# A minibinder against a META domain-containing protein from Aquimarina

A helical histidine, able both to form hydrogen bonds and to pack against nonpolar side chains, marked the site on the target, a META domain-containing protein from Aquimarina. The structures and outcomes described here were all computed, and none was measured at the bench.

Target sequence: MGGIRIITIIFATVFMSCHIHAQIDAKLIGKWSLIKIEDSLDTISPPKTANYELIISDTTFSFSVGVNTCGYAAKTIKNTIIGAFAHCTEACCDDKVWKHFEKINYQGDFSLEDDGNTLIIVNQSGKVYLQKID

Starting binder, 75 residues: EIRMSIWQMIEEAIKEVLGNVPYEIDGDVLTIYKDDKEYEMTLDKDAVVYKDPEGATVRKPMSEENVKKLLKFIQ

Co-folded model of the target and the binder:
Amino acid sequence: MGGIRIITIIFATVFMSCHIHAQIDAKLIGKWSLIKIEDSLDTISPPKTANYELIISDTTFSFSVGVNTCGYAAKTIKNTIIGAFAHCTEACCDDKVWKHFEKINYQGDFSLEDDGNTLIIVNQSGKVYLQKID
Amino acid sequence: EIRMSIWQMIEEAIKEVLGNVPYEIDGDVLTIYKDDKEYEMTLDKDAVVYKDPEGATVRKPMSEENVKKLLKFIQ
Repeated sequence: MGGIRIITIIFATVFMSCHIHAQIDAKLIGKWSLIKIEDSLDTISPPKTANYELIISDTTFSFSVGVNTCGYAAKTIKNTIIGAFAHCTEACCDDKVWKHFEKINYQGDFSLEDDGNTLIIVNQSGKVYLQKID
Repeated sequence: EIRMSIWQMIEEAIKEVLGNVPYEIDGDVLTIYKDDKEYEMTLDKDAVVYKDPEGATVRKPMSEENVKKLLKFIQ
């Protein structure tokens, strides 16, 4: 195995890593607690439990909606979160909680406030406010 | 006066949407009892705030339509 082949592999890996930088903005990675959703007139706030968390990894969003968990592959381009259609579990027997949050959408234009501890996502459903979980 | 008219409208909406459910009004807070659960609606300035038994809230501008929409979460 020649040293030239090793250099070639390293060079190709470097070029591929430029493509990887179009994934999710590192400042978004972590766990977030849903604070509220504001549309044009209404404000909807979840209970103060951990059931309404958003977990952002380097390539995916994962979040709870009642007894179900939803997820999708996502990326960021500038200040915009773009994702595929969500895949959710279909566990039975959510009571009425889902009705409060049926408009949850974590895609759209985002901004970070409070030194990166508040995430605001703006989309066609309104503004989604999240707080970083330490 | 206006507060009395608002509560009269809300009580009529409860009967229309939920029927003869037990409820009580204490100041600006309405508590509705259904299926061994407590649901709250609060008058807050020009808004009405619904709170389900788990503590989730929905705030809407005050109107008869919005009161009925909030009551439908209890059905």

In the starting model, binder strand 5 paired with a target strand through backbone hydrogen bonds from T57 to target S45 and from R59 to target T43. Binder Y50, V58 and F73 rested against target H100, to which D52 was hydrogen bonded. Binder K60 formed a salt bridge with target D42, A56 lay against target P47, P61 met target L41, and Q75 made a backbone hydrogen bond to target K96.

Each candidate was made from, and compared with, the best design so far, called the parent. Residues are the binder's unless marked as the target's.

## Strand 5 and the target helix

Candidate 1 carried A56F, T57R, V58I and P61K, and was predicted to be harmful. No reliable binding arrangement emerged. The larger side chains at 56 and 58 may have fitted poorly where alanine had met target P47 and valine had met target I44 and H100. The starting design remained the parent.

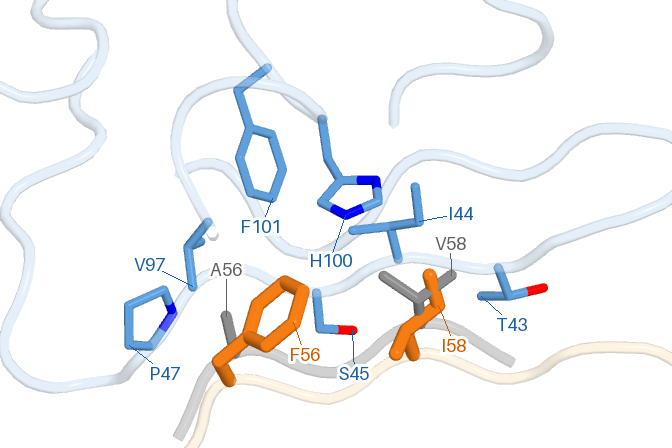
A56F and V58I near target I44, P47 and H100, with old side chains in gray, new ones in orange and target residues in blue. Dashes in these pictures mark polar contacts in a single prediction; the text counts only contacts that most of the models share.

Y50F, R59H and K60L, combined in candidate 2, were predicted to be very harmful and were discarded. The binder could not be placed with confidence. Leucine cannot reproduce the salt bridge from K60 to target D42, a plausible cause, although the ring against target H100 also lost its hydroxyl.

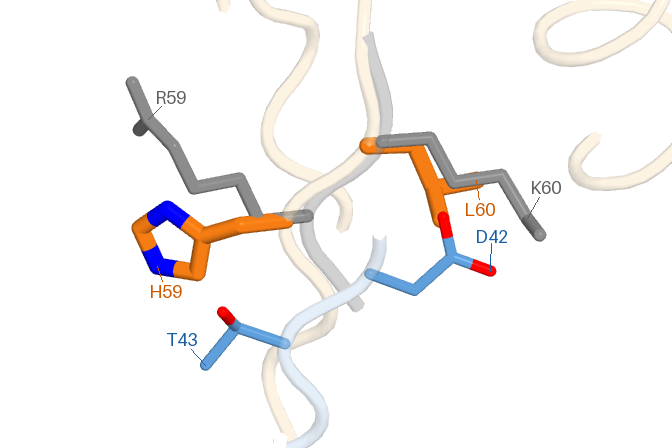
R59H and K60L, overlaid on the parent's pose, beside target D42 and T43.

Candidate 3 introduced D52K, A56V, K60R and F73M, a set predicted to be helpful. The binder shifted on the target. Whereas A56 had touched target P47, V56 nestled against target V97, H100 and F101, a largely nonpolar patch suited to its branched side chain. R60 kept the salt bridge to target D42 and also lay along target L41. K52 packed against target H100 in place of the aspartate's hydrogen bond, and E54 now hydrogen bonded to that histidine.

M73 had no persistent contact, and the contacts of V58 with target I44, P61 with target L41 and Q75 with target K96 disappeared. The new packing probably outweighed these losses, though no single change could be credited. This candidate became the parent.

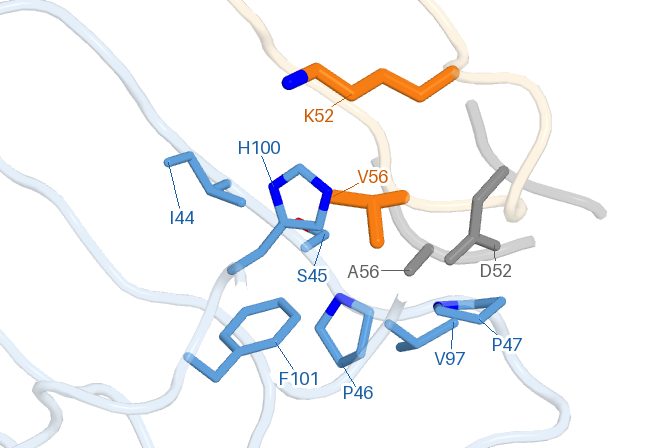
A56V and D52K with target P47, V97, H100 and F101.

## The paired strands and their surroundings

For candidate 4, with T57K, R60Y and M73V, the prediction was strongly harmful, and the parent stood. The model found no dependable pose. Tyrosine lacks the positive charge with which R60 had paired with target D42, which may have mattered more than replacing the noncontacting M73.

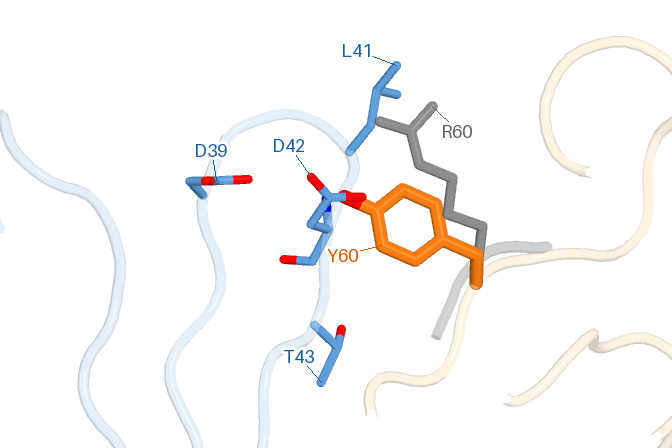
R60Y, overlaid on the parent's pose, near target L41 and D42.

K15R, Y50L and R59A were predicted to be helpful in candidate 5, and all were carried forward. Positions 15 and 50 had no stable target contact before or after. A59 kept the hydrogen bond to target T43, which uses the backbone and so does not require arginine. Its neighbor V58 regained contact with target I44, suggesting that the strand had settled more favorably.

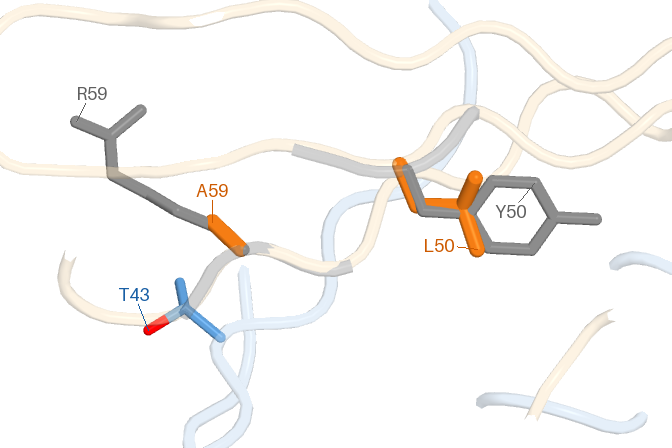
R59A and Y50L, shown with target T43.

Candidate 6 (M9A, L50Y, V56A and R60K) was predicted to be highly harmful and was dropped. Its placement was uncertain. Alanine offered less surface to target V97, H100 and F101, and lysine, though still positive, may not have matched arginine against target L41 and D42. Neither M9 nor L50 had steadily touched the target.

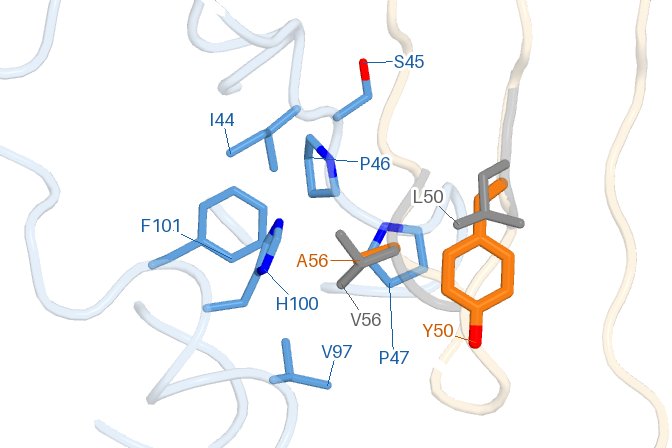
V56A and L50Y with target P47, V97, H100 and F101.

The changes in candidate 7, I2N, L43I and K72E, were predicted to be helpful, making it the new parent. None of these positions held a lasting contact with the target in either design, so the contacts did not explain the gain.

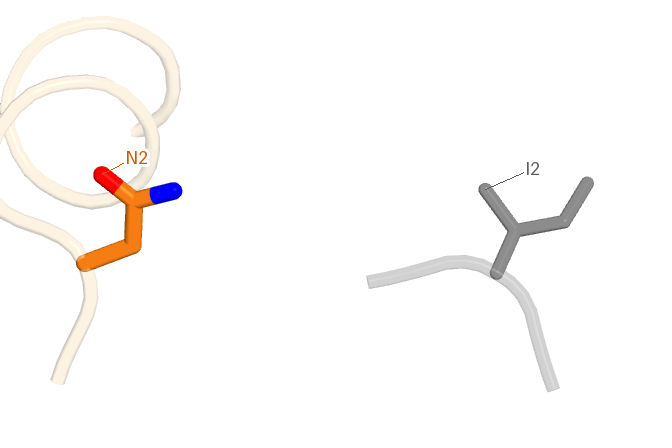
I2N, with the old binder overlaid on the new pose and no target residue near enough to draw.

Candidate 8 combined T57I, V58E and R60Q, which were predicted to be severely harmful and were not kept. No convincing complex formed in the model. Glutamate put a negative charge where V58 had packed against target D42 and I44, while glutamine removed the positive partner of target D42. Attraction to that aspartate may thus have turned into repulsion.

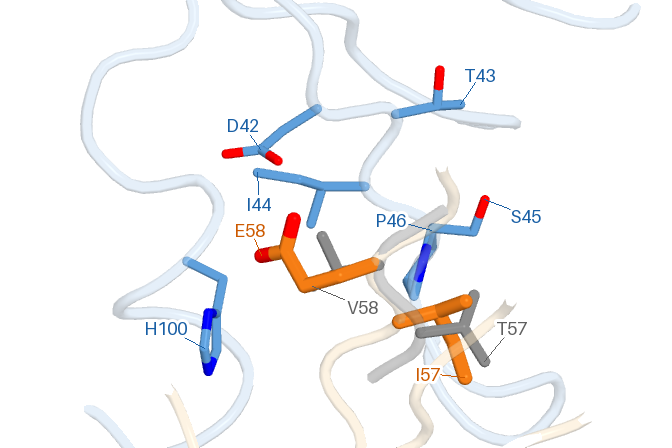
T57I and V58E, overlaid on the parent's pose, near target D42, I44 and S45.

## Strand 5 and the loop leading into it

E54D, V58I and R60F made up candidate 9 and were predicted to be very harmful, leaving the parent in place. The binding mode was unresolved. Aspartate kept the charge of E54 but may have been too short to preserve its contacts with target V97 and H100. Phenylalanine could not supply the salt bridge to target D42.

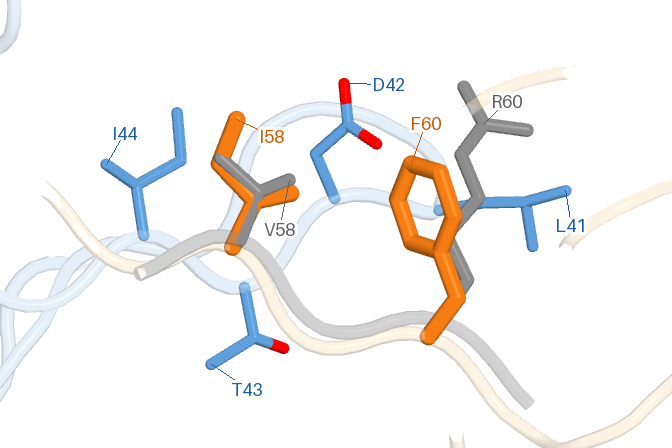
V58I and R60F, overlaid on the parent's pose, beside target L41, D42 and I44.

In candidate 10, E54T, V56H, T57L and V58N were predicted to be strongly harmful and were set aside. There was no trustworthy pose to inspect. Both valines had become more polar, which probably suited target I44, V97 and F101 poorly, and threonine lacked the reach of the glutamate that had bonded to target H100.

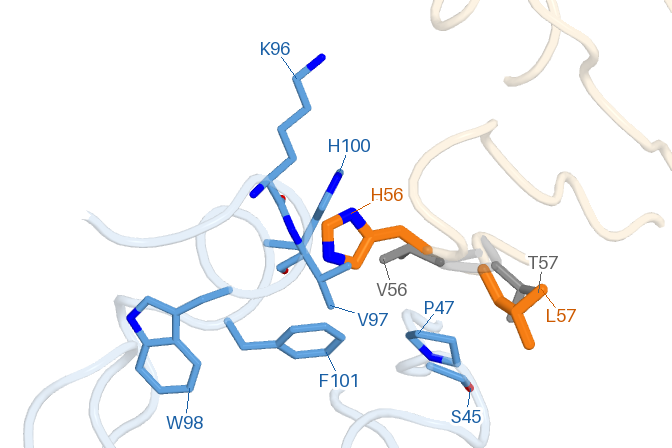
V56H and T57L, overlaid on the parent's pose, near target S45, V97, H100 and F101.

Candidate 11, bearing L18N, E54D and G55E, was predicted to be highly harmful and went no further. The model could not settle on a complex. G55 had only grazed target P46 and P47, and a glutamate there might have crowded the prolines or strained the binder's turn. Shortening E54, or disturbing binder helix 1 with a polar residue at 18, could also have contributed.

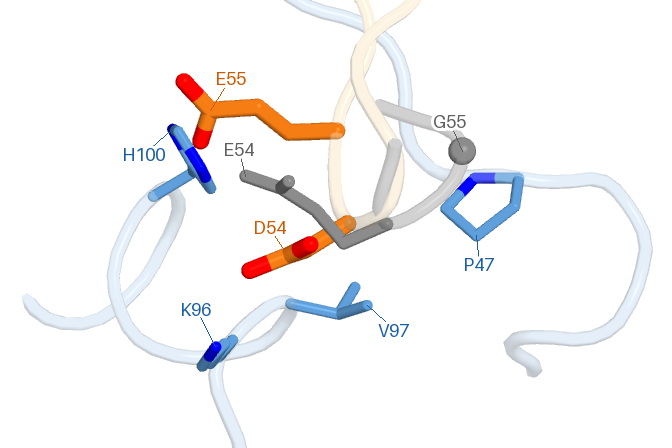
E54D and G55E, overlaid on the parent's pose, with target P47, V97 and H100.

The prediction for E54K, V56I and A59D, in candidate 12, was very harmful, and the parent was retained. K54 still touched target V97 but lost the hydrogen bond to target H100. I56 met target V97 and H100 but no longer F101, so a larger side chain did not bring fuller packing. D59 preserved the backbone bond to target T43.

Elsewhere, K52 left target H100 and V58 left target I44. Binder K37 no longer sat near the like charge of target K96, but any relief apparently failed to offset the looser fit.

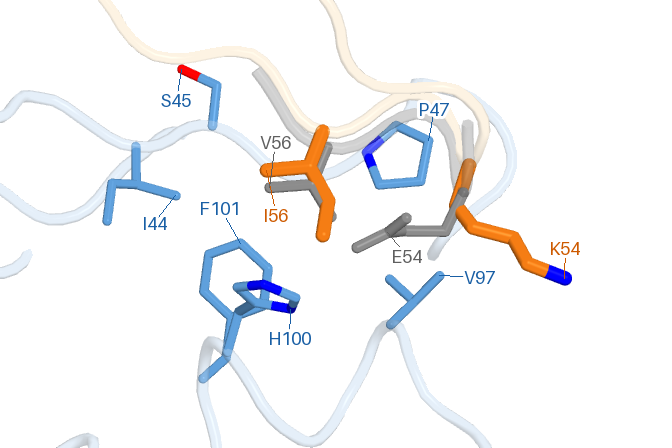
V56I and E54K beside target V97, H100 and F101.

## Strands 4 and 5 around the target histidine

Candidate 13 carried K52E, V56A and V58I, which were predicted to be severely harmful and were not adopted. E52 packed against and hydrogen bonded to target H100, while E54 lost its own bond to that residue. I58 reached target H100 as well as D42 and I44. A56, however, lay against target P47 instead of V97, H100 and F101. New contacts with the histidine seemingly could not replace valine on that patch.

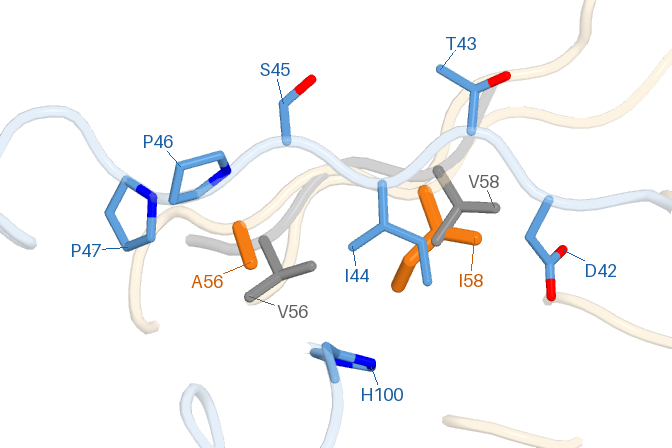
V56A and V58I with target D42, I44, P47 and H100.

K52R, E54Y and T57V, tried as candidate 14, were predicted to be strongly harmful and were discarded. The binder's position was poorly defined. Bulkier residues at 52 and 54 may have disrupted the arrangement in which lysine flanked target H100 and glutamate hydrogen bonded to it.

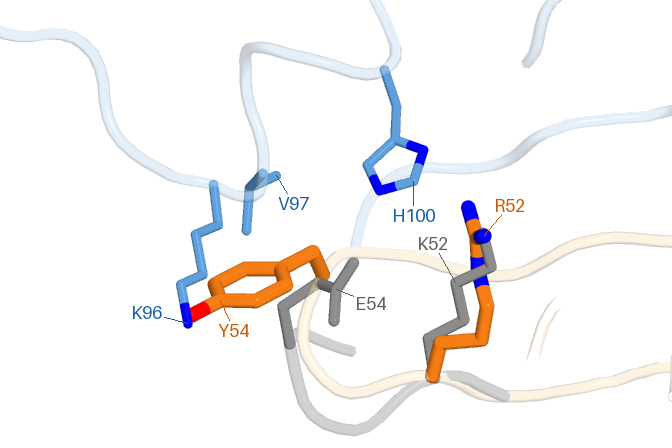
E54Y and K52R, overlaid on the parent's pose, near target K96, V97 and H100.

With K52H, G55M, A59R and N66F, candidate 15 was predicted to be very harmful, so the parent stayed. No reliable pose was found. Large side chains replaced G55 and N66, which had only brushed the target, at its P46 and P47 and its L41 respectively. Crowding was one possible cause, and altered packing of position 52 on target H100 was another.

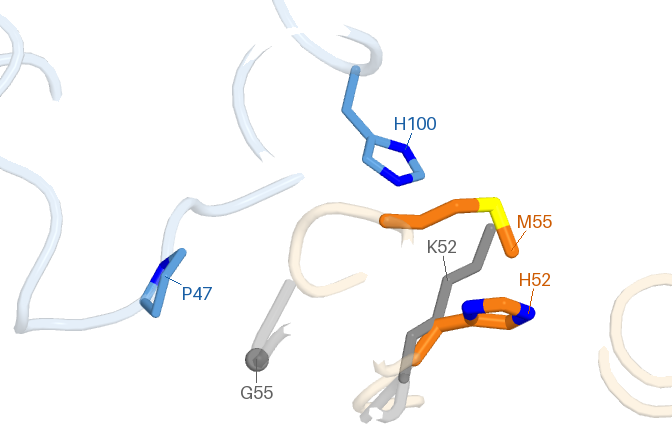
G55M and K52H, overlaid on the parent's pose, beside target P47 and H100.

Candidate 16 brought together V56N, T57R and A59R, a combination predicted to be highly harmful and not kept. The modelled complex was uncertain. Asparagine is close to valine in size but polar, and probably a poor partner for target V97 and F101. The arginines could in principle have kept the backbone bonds to target S45 and T43, but added bulk and charge along the strand.

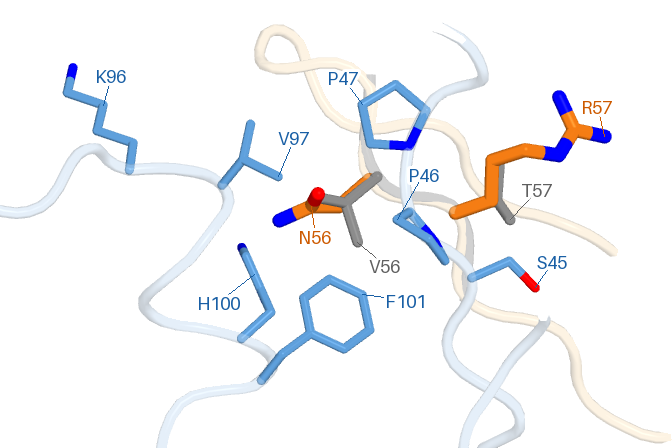
V56N and T57R, overlaid on the parent's pose, near target S45, V97, H100 and F101.

## The whole interface

Candidate 7 was the best design overall, with a confidently modelled interface and a large predicted improvement over the start. It carried I2N, K15R, L43I, Y50L, D52K, A56V, R59A, K60R, K72E and F73M.

Final binder: ENRMSIWQMIEEAIREVLGNVPYEIDGDVLTIYKDDKEYEMTIDKDAVVLKKPEGVTVARPMSEENVKKLLEMIQ

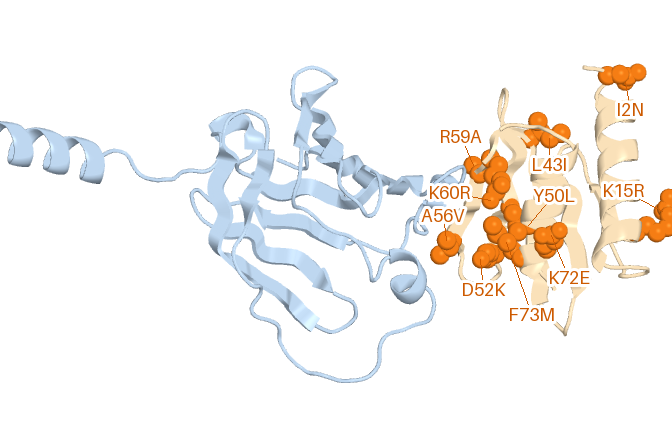
The final complex, with the target in pale blue, the binder in pale orange and side chains that differ from the start as orange spheres.

Because changes always came in groups, the preference at each position remained an inference. The predictions favored a binder strand paired through its backbone at 57 and 59 with target S45 and T43, carrying threonine and alanine there. They favored compact nonpolar side chains beside these, with valine at 56 for target V97, H100 and F101 and valine at 58 for target I44. At one end, arginine at 60 served target L41 and D42. At the other, lysine at 52 and glutamate at 54 engaged target H100, followed by glycine at 55.

The predictions disfavored combinations that removed the positive charge at 60, made 56 or 58 polar, shrank or enlarged V56, replaced E54 or added a large side chain at 55.